The target, the chaperone NapD from Coriobacteriia: MSDENLSMNDEPVVISSLVVETVSGKTAAVAADLAAREGVEVHETQGHKLVVTIEAATTGASHAVASGFAAVPGVTGVNLVYCNFEDEFAGR

The starting design, an 87-residue minibinder: SVRIIYREDDAKNKKEALVLDGKGRVRVRIELRRIGKDRYRITAYDENGNVLMENEYVAKTERERAMVEYWFRFMADMYARLLAAQQ

Here is the predicted structure of the unmutated complex.
């Protein structure tokens, strides 16, 4: 136990699931690019589609990460499938 | 450059996001409609009027309605970014 009160514990975690579509022939390169990004995991490749999750502290952070996917060469679609809004909107 | 124009028509329970290319042409139109007391529909159309996606949502609480608003803005942003990447 080193410290500062356990840095990570009650903070909300936003998990977003997306399907990223790619141009034929670029799917593997896109997968490698996305998998290298913080909080991003590529779970499955089916044809020209990638099943991807983003783990981030807030909805805004998740959106920012997903927004970067649109600029990756070969990406033709970024489709949000699920996003939990754990505690982002839970006031009380 | 690519831009999004948002407009609302409260009389028709509708919000729209128009994704325009650098020549001002509408390339994607995303519609958020309230279609019942707690029911909402988001539809995206291409420039020819073909449906790109359509989903319906039930949103009974303020939190759930904020979630529908987030999905609407997320979709508009993603279509704009995809278009910008193709330009």
């Amino acid at each position: 136990m080193s410290d500062e009160n356990l840095s990570m514990n009650d903070e909300p975690v936003v998990i977003s699931s997306l399907v990223v579509e790619t141009v034929s022939g670029k799917t593997a390169a896109v997968a490698a690019d996305l998998a290298a990004r913080e909080g991003v995991e590529v779970h499955e490749t089916q044809g020209h589609k990638l099943v991807v999750t983003i783990e981030a502290a807030t909805t805004g952070a998740s959106h920012a990460v997903a927004s970067g996917f649109a600029a990756v060469p070969g990406v033709t679609g970024v489709n949000l499938v699920y996003c939990n809004f754990e505690d982002e909107f839970a006031g009380r | 450059s690519v831009r999004i124009i948002y407009r609302e028509d409260d009389a028709k329970n509708k919000k729209e996001a128009l994704v325009l290319d650098g020549k001002g042409r509408v390339r994607v139109r995303i519609e958020l409609r309230r279609i019942g007391k707690d029911r909402y529909r988001i539809t995206a159309y291409d420039e020819n009027g073909n449906v790109l996606m359509e989903n319906e949502y039930v949103a009974k609480t303020e939190r759930e309605r904020a979630m529908v608003e987030y999905w609407f803005r997320f979709m508009a942003d993603m279509y704009a970014r995809l278009l910008a990447a193709q330009q």

The binder laid its helix across a site built from target helices and a strand. At one end, binder R63 and M67 rested on target F89 and F85, respectively. In the middle, binder Y70, W71, F74 and M78 covered a largely nonpolar surface that included target T59, A66, V78, L80 and Y82. Binder D77 and R81 made hydrogen bonds to target H63 and S67, respectively, and binder L82 sat against target A70, V75, T76 and G77.

Nothing here was measured: the structures were predicted, and each effect on binding was judged from a model's assessment of the interface.

The first variant combined G22E, D77E and R81I, and it ranked worse than the starting design. It could not be placed reliably on the target. Lengthening D77 and making position 81 nonpolar may have disrupted the hydrogen bonds to target H63 and S67, although losing a flexible loop glycine could also have mattered.

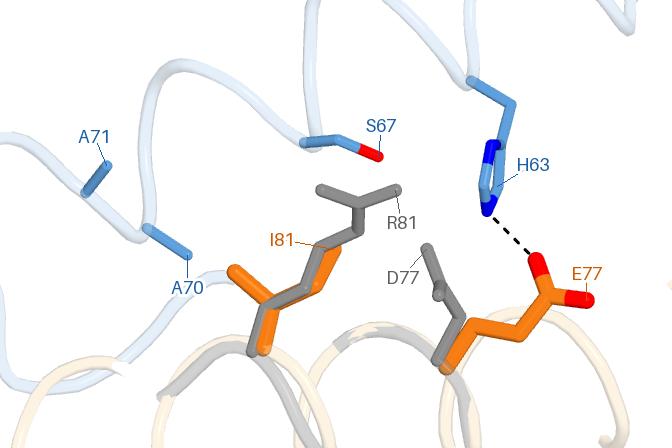
R81I and D77E near target H63 and S67, with old side chains in gray, new ones in orange and target residues in blue. Each close-up shows one of several predicted models, with close polar atoms joined by dashes; the text goes by what most predictions agree on, which may be fewer bonds.

With A66L, D77T and L82H, computed binding went down, and no dependable pose emerged. Binder A66 had made no steady contact. Threonine lacks the charge that D77 offered target H63, and histidine is more polar than the leucine that had lain against target A70 and V75, so either replacement could have contributed.

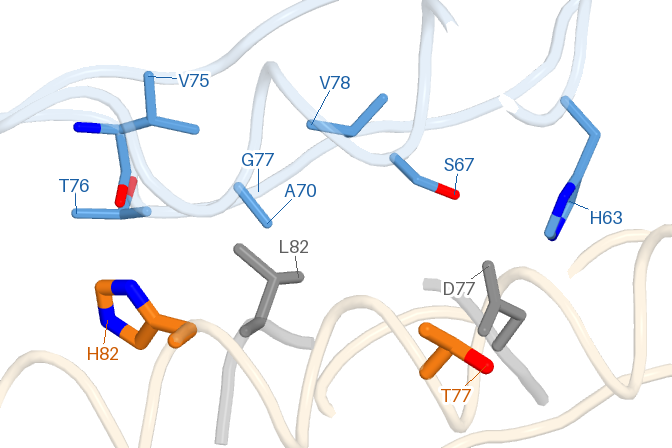
L82H and D77T with target H63, A70 and V75.

D77P together with M78I underperformed in silico, leaving the starting design as the current lead. The binding mode was uncertain. Proline tends to break a helix and cannot reproduce the hydrogen bond to target H63, while branched isoleucine may have fitted target A66, S67 and V78 less well than flexible methionine.

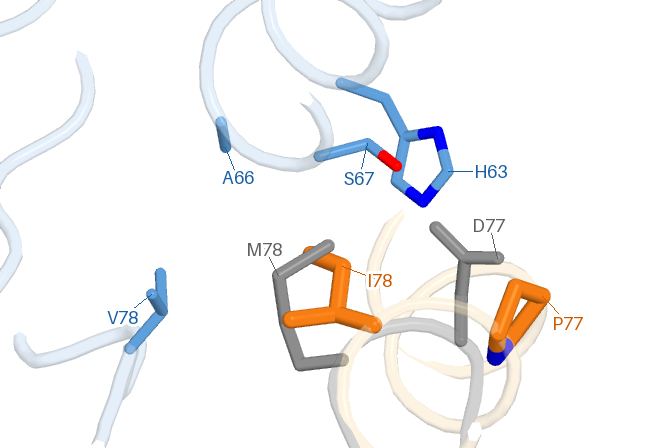
M78I and D77P beside target H63, A66, S67 and V78.

The pair N55Q and L82I ranked better and became the current lead. On a binder strand, N55 had made no steady contact, whereas the longer glutamine just reached target L80 and V81. Binder I82 kept most of the leucine's packing, against target A70, T76 and G77. Elsewhere, binder Y70 gained a hydrogen bond to target H63, and binder R81 lost its bond to target S67. Neither replacement could be credited alone.

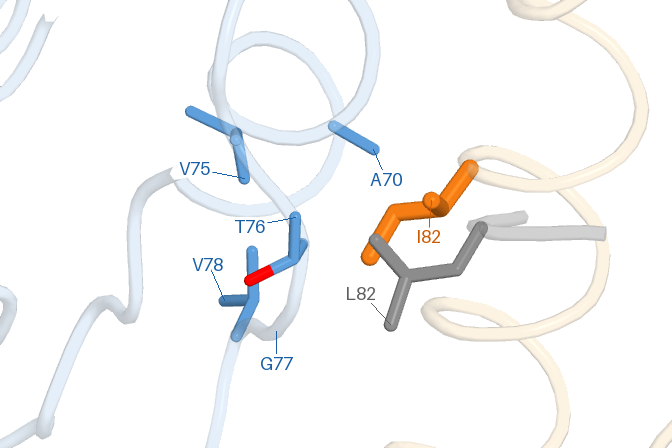
L82I among target A70, V75, T76 and G77.

D77K was predicted to be strongly deleterious. The aspartate had hydrogen-bonded to target H63, and with lysine the model found no convincing placement. Because this replacement came alone, it suggested that the histidine was better served by a short, acidic partner than by a long, positive one.

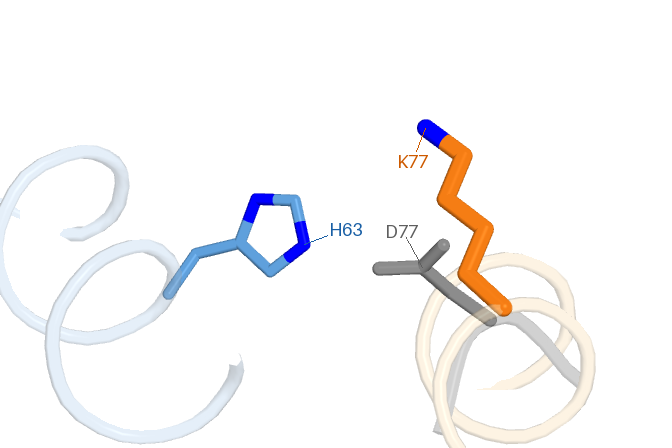
D77K next to target H63.

Computed binding fell sharply with F74I. The phenylalanine had touched target L18, H63, A66, V78 and L80, bridging the helix and strands of the site, and the variant had no trustworthy pose. Isoleucine is also hydrophobic, so the size and flat shape of the ring probably mattered.

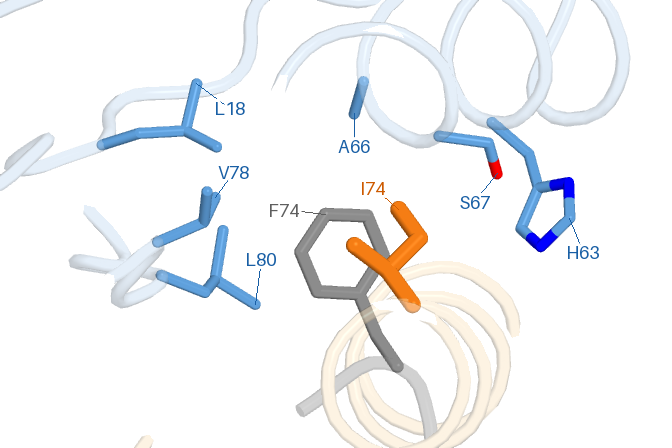
F74I surrounded by target L18, H63, A66, V78 and L80.

A variant carrying V58P and A85R ranked worse. Binder A85 had only grazed target A70 and A71, while the arginine hydrogen-bonded to the backbone of target A70, V72 and V75. Position 58 made no steady contact in either form, but proline removes a backbone hydrogen-bond donor and may have distorted the binder's strand. Binder F74 also lost contact with target V78. New hydrogen bonds did not guarantee a better design.

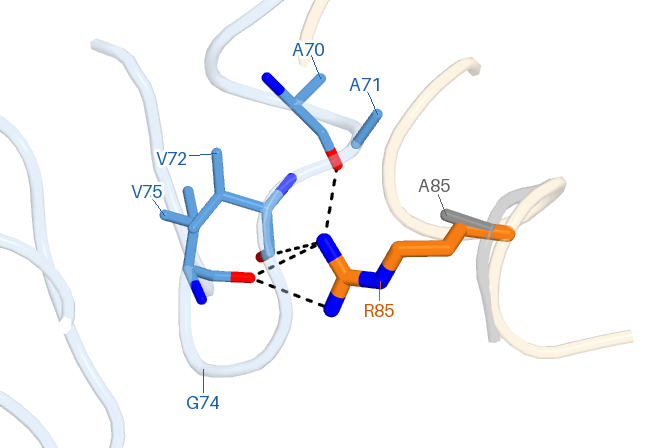
A85R with target A70, A71, V72 and V75.

Y57Q with F74R underperformed by a wide margin in silico and gave no reliable pose. Binder Y57 had merely brushed target L80, whereas F74 had occupied the nonpolar centre of the site. Burying a charge there is costly, so F74R was the likelier cause, consistent with the result for isoleucine.

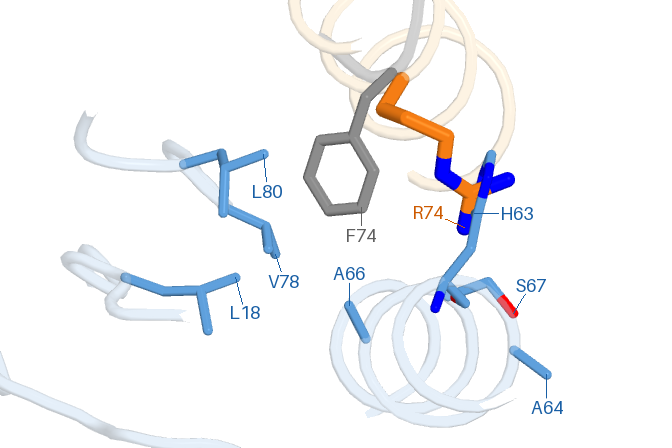
F74R near target L18, A66, V78 and L80, with the variant laid onto the earlier design's pose.

Y57F ranked far better and was carried forward. The tyrosine had made only glancing contact with target L80, and the phenylalanine had no steady contact at all. Dropping the hydroxyl made this strand position less polar, but the contacts did not explain so large a gain.

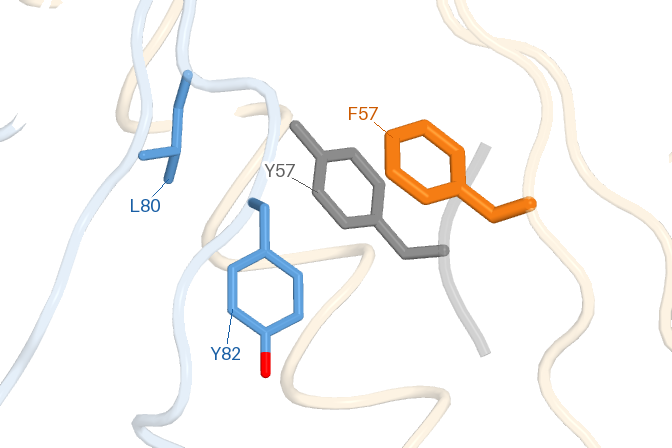
Y57F beside target L80 and Y82.

With R63N and W71V, the modelled interface improved, and this variant became the current lead. Binder position 63 gave up a salt bridge to target D87 for light contact with target F85 and E86. The tryptophan had hydrogen-bonded to the backbone of target L80 and lain against target L80, Y82 and F85; valine kept only the packing on L80. A smaller side chain may have let the helix settle more comfortably, though the two effects were not separated.

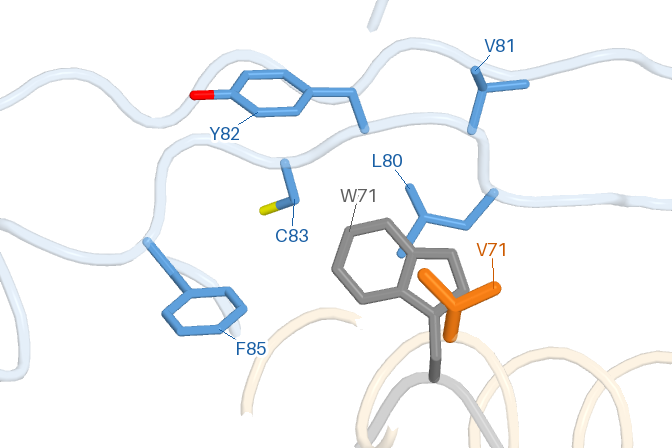
W71V facing target L80, Y82 and F85.

M75H plus M78Y was predicted to be deleterious. Binder M75 had scarcely reached target N79, while histidine packed there and hydrogen-bonded to the backbone of target L80. At position 78, tyrosine left the methionine's contacts with target H63, A66 and S67 and leaned toward target A70 and G77. Binder F74 lost target L18 and binder I82 lost target A70, suggesting that the bulky ring might have crowded its neighbours.

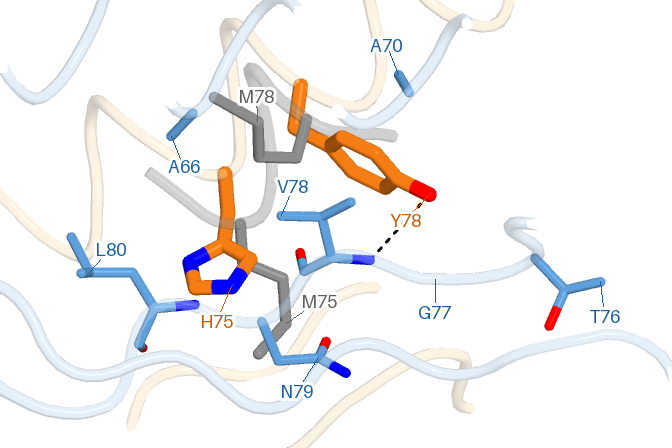
M78Y and M75H along target A70, G77, V78, N79 and L80.

The modelled interface deteriorated greatly with M67I. Methionine had nestled against target Y82 and F85, but the variant adopted a different pose, with isoleucine against target L6, E88 and F89. A flexible, sulfur-containing chain suits aromatic rings, and the shorter, branched replacement apparently could not hold that arrangement.

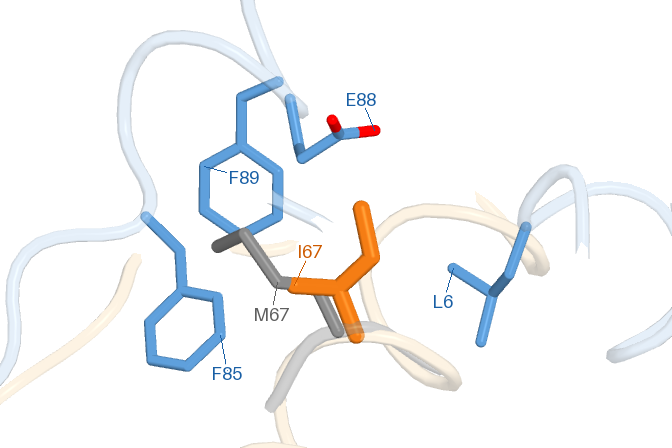
M67I with target L6, F85, E88 and F89, the old binder laid onto the new pose.

The combination of Y70N, Y79P and R81N ranked far worse. Binder position 70 traded packing on target T59, L80 and F85 for a hydrogen bond to T59, and position 81 lost its bond to target S67. Binder Y79 had been only lightly engaged, but proline there probably strained the helix. The pose shifted, and binder Q55 lost a hydrogen bond to the backbone of target L80. Any of the replacements could have contributed.

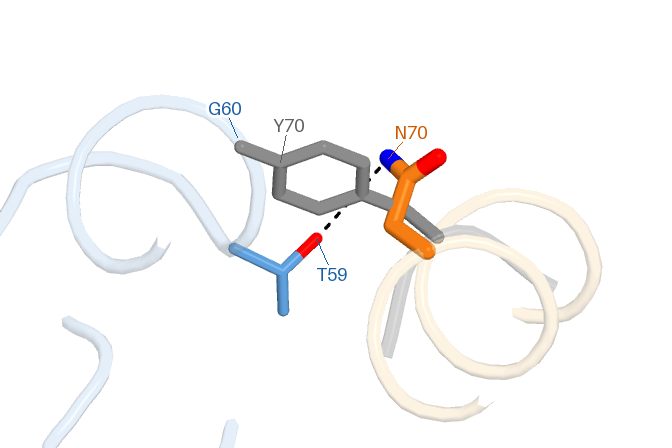
Y70N near target T59 and G60, the old binder laid onto the new pose.

L52A, M53Y and F57L together were predicted to be neutral, and the current lead stayed. Binder position 52 still skimmed target E21, the tyrosine at 53 added target V19 to an existing contact with target N79, and position 57 lost a faint touch on target V81. These strand positions appeared tolerant, unless gains and losses had cancelled.

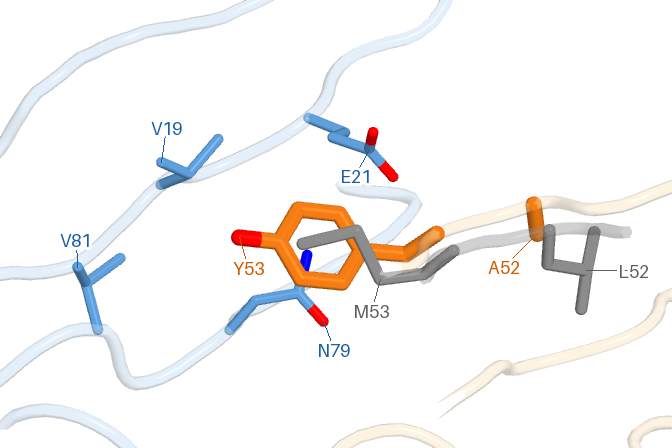
M53Y and L52A opposite target V19, E21 and N79.

I82N sent computed binding steeply down. Isoleucine had covered target A70, V75, T76 and G77, and with asparagine the binder could not be positioned with confidence. The two side chains are not very different in size, so the loss of nonpolar character was the likely reason.

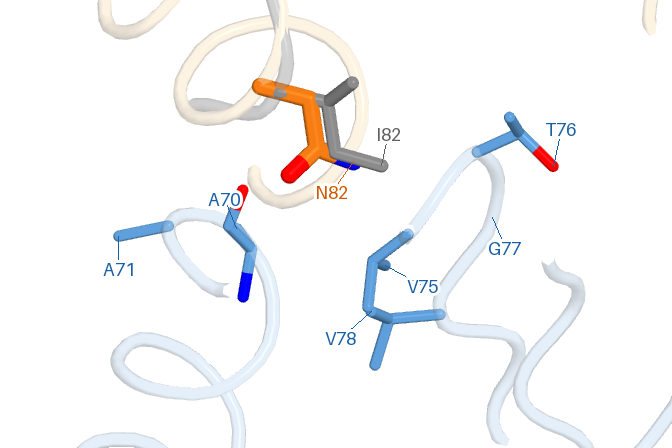
I82N near target A70, V75, T76 and G77, with the variant laid onto the earlier design's pose.

A variant with F57Y, N63R and M75N outperformed the current lead in silico and took its place. All three positions had made only marginal contact. Now binder Y57 hydrogen-bonded to the backbone of target V81, binder R63 rested on target E86, and binder N75 packed against target N79 while bonding to the backbone of target L80. Satisfying polar groups along the target strand may have helped, though no replacement was isolated. Since tyrosine at 57 had earlier fared much worse than phenylalanine, its value may have depended on its neighbours.

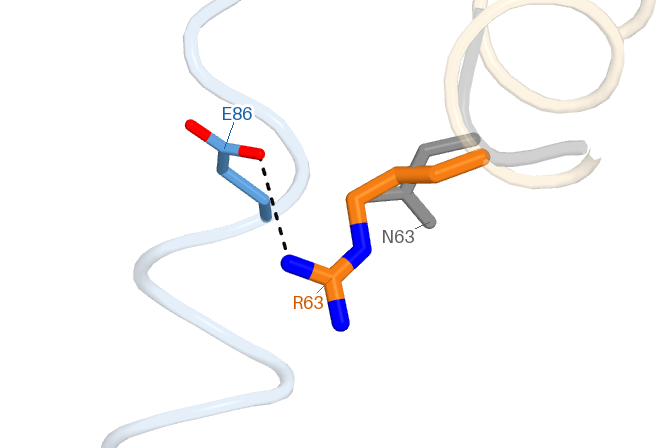
N63R beside target E86.

K15I with I82L left computed binding about the same and was not kept. Binder position 15 had no steady target contact before or after, and leucine met target A70, V75, T76 and G77 just as isoleucine had. Either aliphatic side chain seemed acceptable, hinting that the earlier gain from N55Q and L82I owed more to the glutamine.

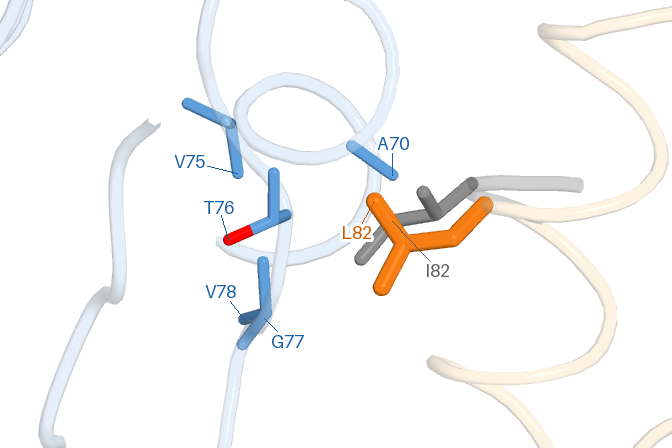
I82L against target A70, V75, T76 and G77.

M67E and Y79N together were predicted to be highly deleterious. Glutamate hydrogen-bonded to the backbone of target F85 but lost the methionine's packing on target Y82. The binder's new asparagine preserved the tyrosine's hydrogen bond to target N79, while binder Q55 and R81 lost their bonds to target L80 and S67. A charge beside the aromatic patch was a plausible cause, given the sensitivity of position 67, but Y79N could not be excluded.

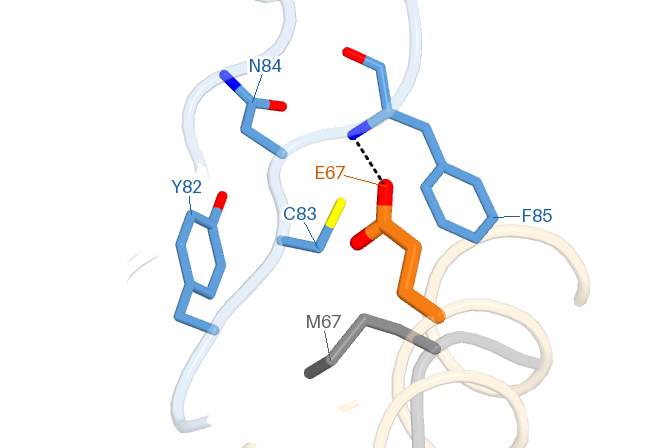
M67E with target Y82 and F85.

The best design overall came from the variant with F57Y, N63R and M75N. It ranked far better than the starting design, from which it differed by N55Q, W71V, M75N and L82I, and its interface was predicted with confidence.

Its sequence: SVRIIYREDDAKNKKEALVLDGKGRVRVRIELRRIGKDRYRITAYDENGNVLMEQEYVAKTERERAMVEYVFRFNADMYARILAAQQ

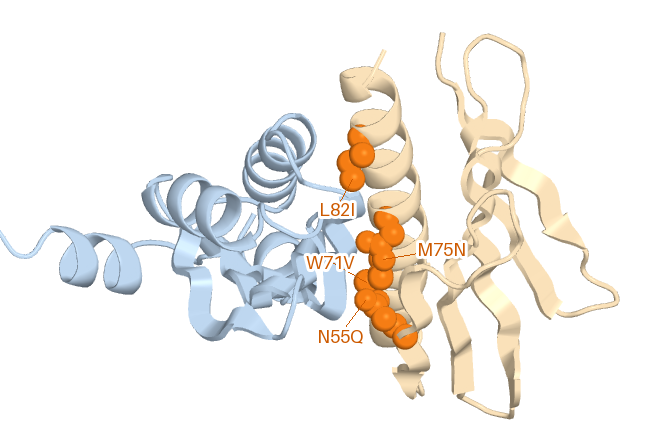
The whole final complex, with the target in pale blue, the binder in pale orange and side chains that differ from the start as orange spheres.

Against NapD, the predictions favored a binder helix with a well-fitted nonpolar face: phenylalanine at 74 over target L18, A66 and L80, methionine at 67 against target Y82 and F85, and isoleucine or leucine at 82 by target A70 and V75. They also favored aspartate at 77, paired with target H63. Binder Y70, M78, R81 and the compact V71 completed this face, though the evidence for them came only from combined replacements. Along target N79 to V81, the best design offered neutral hydrogen-bonding side chains, namely binder Q55, Y57, N75 and Y79, with position 57 also accepting nonpolar residues.

The predictions disfavored isoleucine at binder positions 67 and 74, lysine at 77 and a polar side chain at 82. Variants that put a charge at 67 or 74, a bulky ring at 78, or proline in the helix or the contacting strand also ranked worse, even when they gained hydrogen bonds.